User: What chemical problem does this site pose for a nanobody? It lies on the N-terminal Ras-GEF domain of Ras guanine nucleotide exchange factor R from Dictyostelium discoideum.

Target: GRYVPKAGTLNKLISALTQDNKHDISRYTKTFLLTYQSFTNPWKLMEKLIQRYNVPLDEKPDVRATTQLRVVSFMQTWIERNFNDFDDQLIGQLKEFRTRLLMDNNNDLAVILGGLIKKKE

Starting nanobody: ELQLVESGGGLVQAGGSLTVSCAASGFTFRVLLEHWSRQAPGKERELVATITSKGEINYADTVKGRFTISRDNAKNTLYLQMNSLKPEDTAMYYCARWVYRPGLKEYWGQGTQVTVSG

The predicted pose of the binder on its target:
Amino acid sequence: GRYVPKAGTLNKLISALTQDNKHDISRYTKTFLLTYQSFTNPWKLMEKLIQRYNVPLDEKPDVRATTQLRVVSFMQTWIERNFNDFDDQLIGQLKEFRTRLLMDNNNDLAVILGGLIKKKE
Amino acid sequence: ELQLVESGGGLVQAGGSLTVSCAASGFTFRVLLEHWSRQAPGKERELVATITSKGEINYADTVKGRFTISRDNAKNTLYLQMNSLKPEDTAMYYCARWVYRPGLKEYWGQGTQVTVSG
């Protein structure tokens, strides 16, 4: 059978990629995107990114804002560099997530995501 | 390309004050959020203070009441005034800026060292 990491392990990897702890996070993101399908898949990755965007309501506003910026920044790199990972169903999830960004008043992020999707369609 | 350069770090005794600054140069983009972060040896980088494009300011609990973030738009410079410094404030201090360009990008400076003795 294929290796499938435990959910906690994947959550830790996503958390590290969306934390403010390295100035070279863009390079680490690109490396992750080259290798992640050896242990997970694009659908699971999208699920975990959306979960990471759902910062607990009791978190400080600035921690919430920077976390959400990093999740969208990760998605941006993913769309720009590895769009072949996105089937029609996953593109649908991106569009649903863009609607969620608008509902959350994250309009700048919604514009960024919408432009990325349109450019690739 | 946008460059951020911190300055003003140094050695200061406990209880003292220090202001670090972050000058931005290069192409101007629409700013979404600016922040100061710090990293002490052996620790993860932590958010110290933020200011949003709408002017909302937040501080880490460990610095609240002692540190003040501000910006001078004419000089395109972000400041962190640090008062009542403690040895625990010893760290490399980084400024950073999230901008909207075609796409989303975070720019970081190289950092300025603040060392609090005593």

Reply: The largely helical surface mixes hydrophobic side chains with polar and charged ones, so a binder must cover the former without burying the latter unpartnered. All structures and binding effects here are computed, not measured, and may be mistaken. Numbering is sequential along each chain, with no antibody scheme.

User: The binder's H35, in CDR1, only grazes target D20 and R70. What is the predicted binding consequence of H35K?

Reply: Decline. Lysine forms a salt bridge with target D20 but also sits near the positive R70, and that repulsion may outweigh the gain. The starting design remains the baseline.

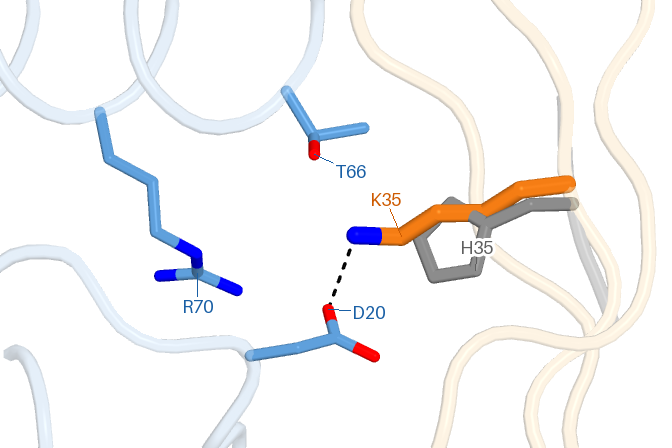
H35K is shown with the old side chain gray, the new one orange, and target D20, T66 and R70 blue. The close-ups each come from a single predicted structure, whose polar contacts are dashed; the text follows the consensus of the predictions, so the two can differ.

User: W98 in CDR3 rests against target L69, R70 and S73. Which way does predicted affinity move with W98V?

Reply: Sharply downward. The mutant cannot be placed reliably on the target, so its contacts are unknown. Valine is probably too small to replace the broad indole ring.

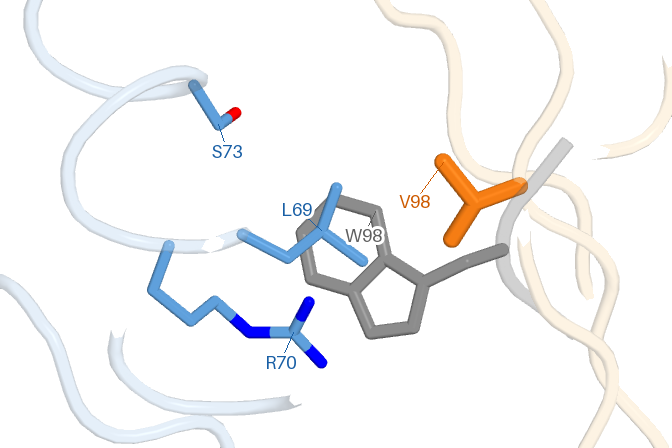
W98V is shown with target L69, R70 and S73.

User: R30 in CDR1 forms a salt bridge with target D108, while G103 in CDR3 brushes target Q76 and I112. Would R30K plus G103I be expected to raise or lower binding?

Reply: Raise it slightly, most likely, and this mutant becomes the baseline. Lysine keeps the salt bridge, and isoleucine lies against target Q76. The added packing may help, but the pair does not separate the two effects.

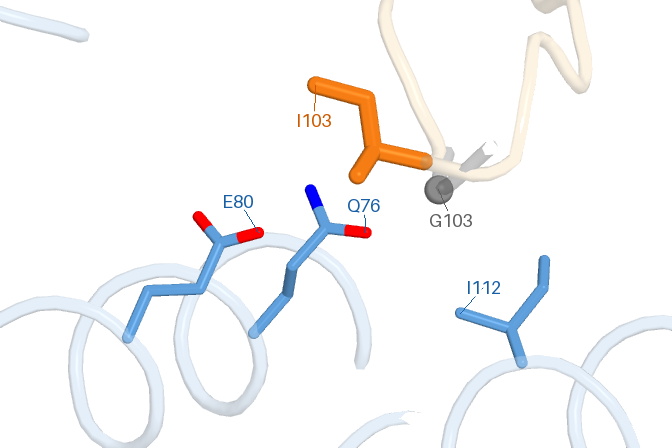
G103I is shown with target Q76, E80 and I112.

User: N58 in CDR2 contacts target D62. Is modelled binding better after N58Q, or not?

Reply: Slightly better, yes, so the substitution joins the baseline. The longer amide reaches target P61 as well as D62, which may explain the gain, although binder I103 eases away from target Q76.

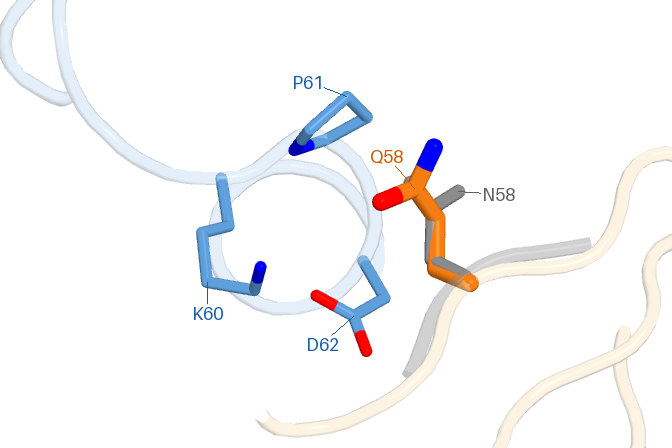
N58Q is shown with target K60, P61 and D62.

User: E34 in CDR1 has no stable target contact, and binder Q58 touches target P61 and D62. What is the predicted consequence of E34M with Q58D?

Reply: A large decline. Methionine makes no stable contact either, and aspartate keeps both neighbors, so the contacts do not explain it. An acid beside target D62 could be unfavorable, but neither substitution is isolated.

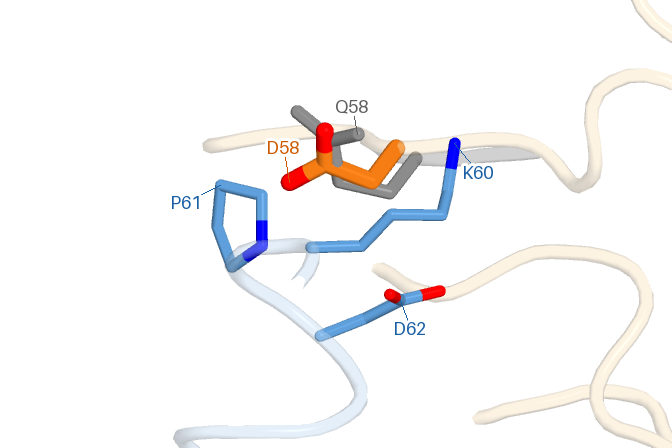
Q58D is shown with target K60, P61 and D62.

User: L104 in CDR3 nestles among target L69, V72, S73 and I112, with a backbone hydrogen bond to Q76. Where does computed affinity go with L104H?

Reply: Far downward, and no dependable bound arrangement emerges. The polar imidazole probably suits this mostly hydrophobic patch poorly.

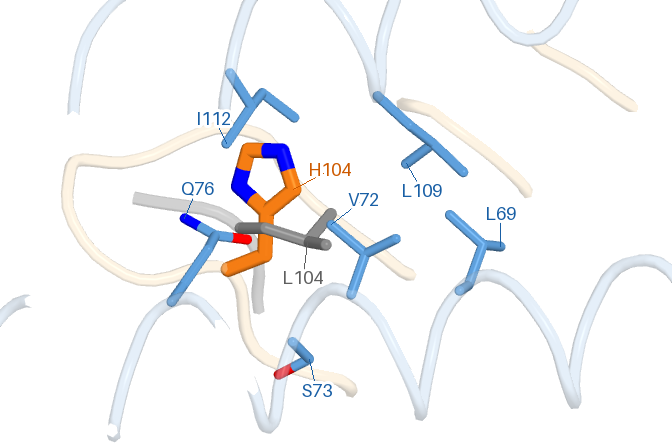
L104H is shown with target L69, V72, S73, Q76, L109 and I112.

User: L33 in CDR1 lies against target T66 and L69. Would L33R be expected to raise or lower binding?

Reply: Lower it greatly, most likely. Arginine only skims target D62, A65 and L69. The likely cost is trading snug nonpolar packing for a long, charged side chain with no firm partner.

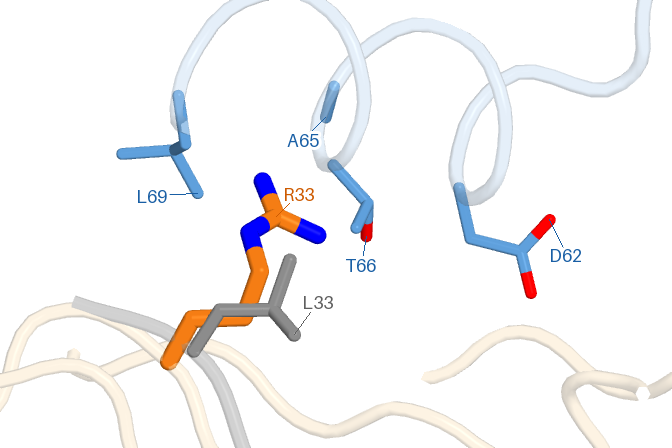
L33R is shown with target D62, A65, T66 and L69.

User: Binder Q58 meets target P61 and D62, and binder W98 covers target L69, R70 and S73. Is predicted binding better after Q58D with W98F?

Reply: Not better; about unchanged, so the baseline stays. Aspartate touches target D62 but not P61, and phenylalanine covers target T66, L69 and R70. An aromatic ring seems to preserve much of the packing, while new contacts, including a salt bridge from binder R45 to target D20, may offset losses.

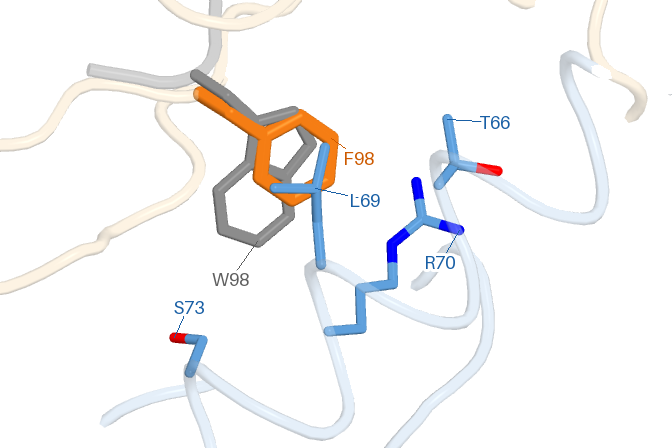
W98F is shown with target T66, L69, R70 and S73.

User: The baseline therefore still has W98 on target L69, R70 and S73. What is the predicted consequence of W98I?

Reply: A steep decline, with no trustworthy placement on the target. Hydrophobicity alone appears insufficient, perhaps because a branched chain cannot supply a ring's flat face.

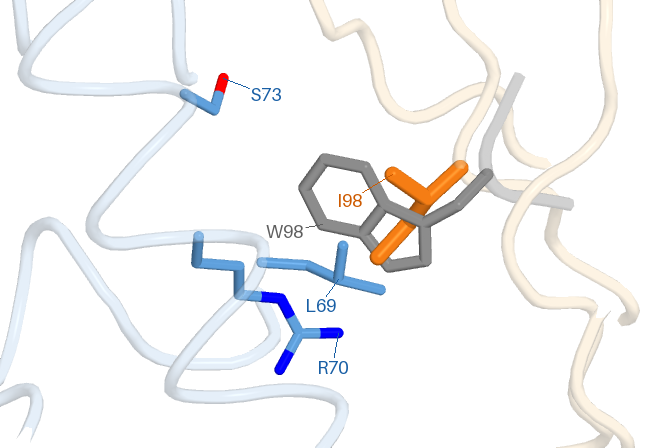
W98I is shown with target L69, R70 and S73.

User: Which way does modelled affinity move when W98Q replaces that same ring with an amide?

Reply: Far downward, again without a reliable bound structure. Glutamine has some reach, but presumably lacks the broad nonpolar surface used here.

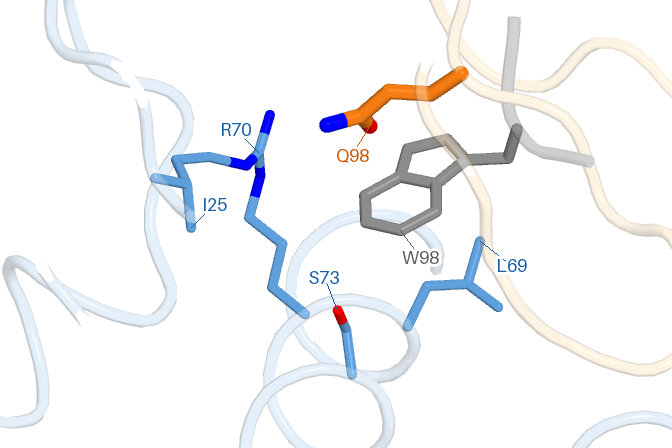
W98Q is shown with target I25, L69, R70 and S73.

User: Binder L104 contacts target L69, V72, S73 and I112. Would L104I be expected to raise or lower binding?

Reply: Neither; it would likely leave binding about the same, and leucine stays. Isoleucine touches target V72, Q76 and I112 and keeps the backbone bond to Q76. A similarly sized aliphatic side chain seems acceptable despite its different branching.

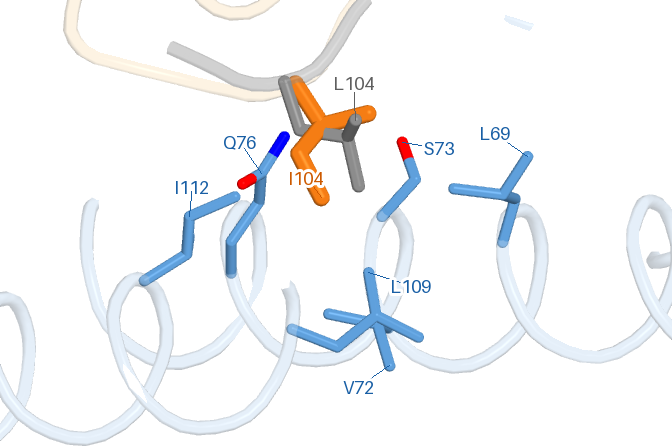
L104I is shown with target L69, V72, S73, Q76, L109 and I112.

User: In the baseline, I103 in CDR3 only grazes target Q76. Is predicted binding better after I103Q, or not?

Reply: Better, yes, and this becomes the baseline. Glutamine lies along target Q76 and hydrogen-bonds to T77. Backbone hydrogen bonds also appear from binder P102 to target Q76 and from binder L104 to target S73. The amide probably suits this polar stretch of helix and helps seat the loop.

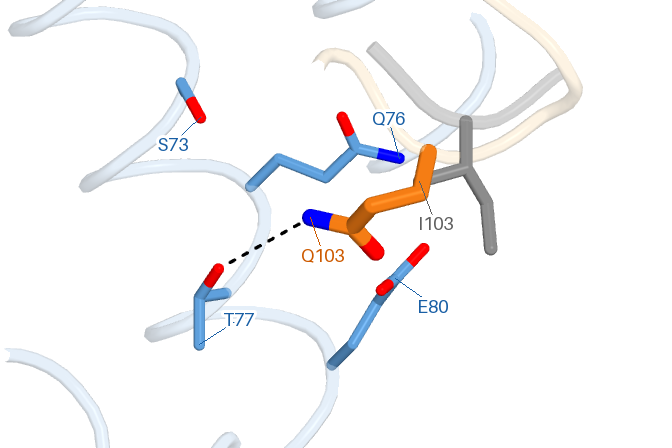
I103Q is shown with target S73, Q76, T77 and E80.

User: Binder W98 still covers target L69, R70 and S73. What is predicted for binding with W98F alone?

Reply: Decline. The smaller ring touches target T66, L69 and R70 but leaves S73. Binder Q103 switches from target T77 to E80, and hydrogen bonds from binder T50 to target D62 and binder P102 to target Q76 disappear. Tryptophan may help position the surrounding interface.

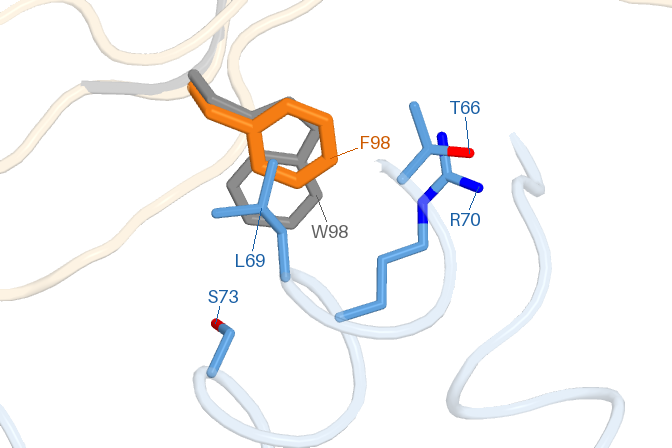
W98F is shown with target T66, L69, R70 and S73.

User: Binder L104 sits among target L69, V72, S73 and I112, now with backbone bonds to S73 and Q76. Which way does computed affinity move with L104Y?

Reply: Sharply downward. Tyrosine keeps target L69 and I112 but trades V72 and S73 for D108 and L109, hydrogen-bonding to the L109 backbone. Binder L33, P102 and Q103 each lose a contact, suggesting that the bulky ring displaces its neighbors.

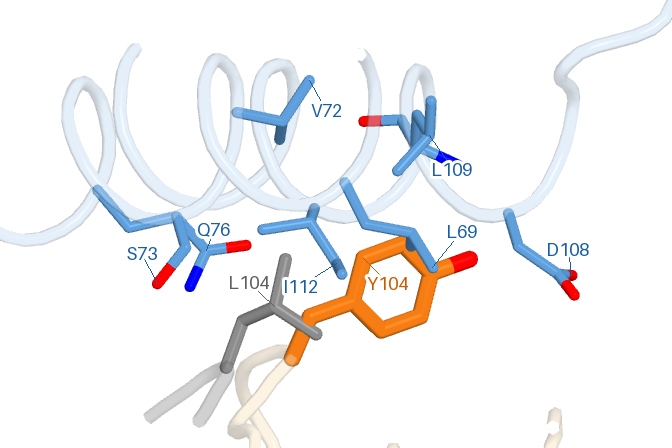
L104Y is shown with target L69, V72, S73, Q76, D108, L109 and I112.

User: K30 in CDR1 pairs with target D108. Would K30N be expected to raise or lower binding?

Reply: Neither, most likely, and lysine stays. Asparagine has no lasting target contact, so either the salt bridge contributes little or new contacts, such as binder Y100 against target D108, compensate.

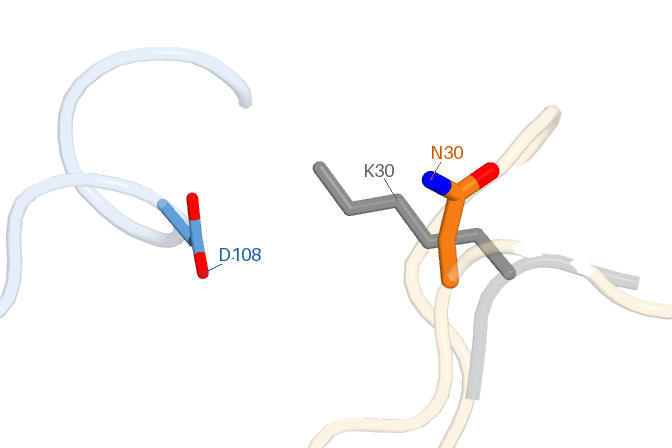
K30N is shown with target D108.

User: Binder W98 covers target L69, R70 and S73, while binder Q103 engages target Q76 and T77. Is modelled binding better after W98F with Q103I?

Reply: No, it is worse. Phenylalanine again contacts target T66, L69 and R70, and isoleucine touches target Q76 without the bond to T77. Both may contribute, since each residue is the less favored option when compared singly.

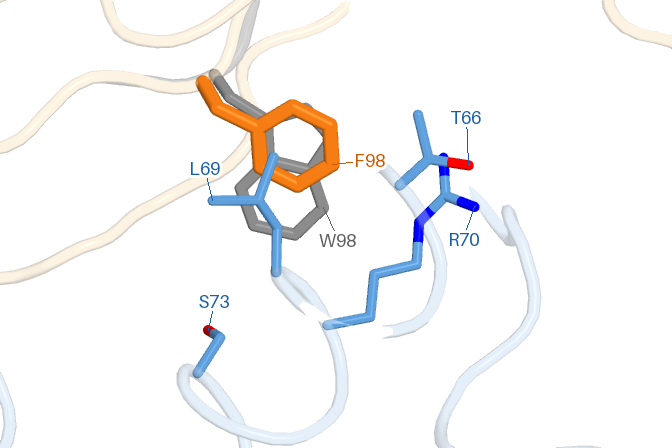
W98F is shown with target T66, L69, R70 and S73.

User: Binder K30 retains its salt bridge to target D108. What binding consequence is predicted for the reversal K30R?

Reply: Essentially none, so the baseline stays. Arginine makes the same bridge. This suggests that the earlier slight gain owes more to G103I than to R30K, though the background now differs.

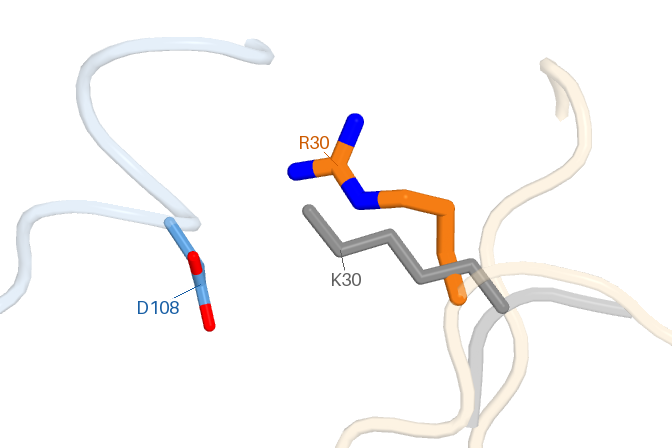
K30R is shown with target D108.

User: Binder Q58 touches target P61 and D62, and binder Q103 engages target Q76 and T77. Where does predicted affinity go with Q58D plus Q103I?

Reply: Far downward. Aspartate gains a salt bridge to target K60 but sits against the negative D62, and binder L47 and T50 lose contacts nearby. Isoleucine only brushes target Q76 and E80. Repulsion may compound the loss of Q103, although Q58D is tolerated alongside W98F, so its cost seems to depend on context.

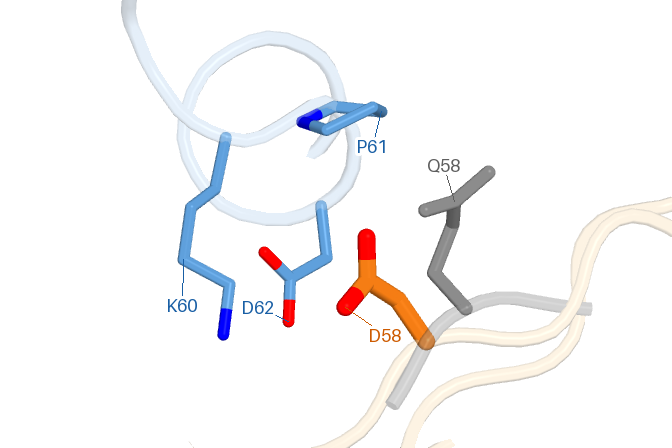
Q58D is shown with target K60, P61 and D62.

User: Which design comes out best overall?

Reply: The one carrying R30K, N58Q and G103Q. It is predicted to bind far better than the start, with moderate confidence in the modelled interface.

Final design: ELQLVESGGGLVQAGGSLTVSCAASGFTFKVLLEHWSRQAPGKERELVATITSKGEIQYADTVKGRFTISRDNAKNTLYLQMNSLKPEDTAMYYCARWVYRPQLKEYWGQGTQVTVSG

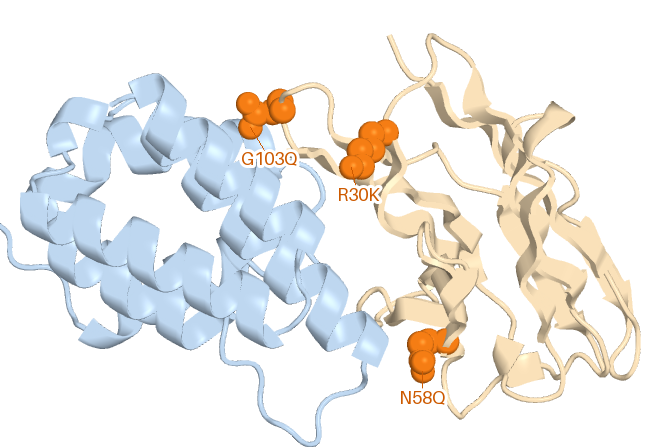
The final complex has the target in pale blue and the binder in pale orange, with side chains that differ from the start as orange spheres.

User: What does this target want from a binder?

Reply: The predictions favor a hydrophobic core around target L69. On the binder, that means a broad aromatic at 98, preferably tryptophan, leucine or isoleucine at 104, and leucine kept at 33.

Around that core, they favor neutral amides: binder Q103 beside target Q76 and T77 and, more modestly, binder Q58 against target P61 and D62. Binder position 30 is permissive, accepting lysine, arginine or asparagine.

They disfavor valine, isoleucine or glutamine at binder position 98, histidine or tyrosine at 104, and arginine at 33. Added charge also calls for care, as with lysine at 35 and possibly aspartate at 58, because a new salt bridge may not pay when a like charge sits beside its partner.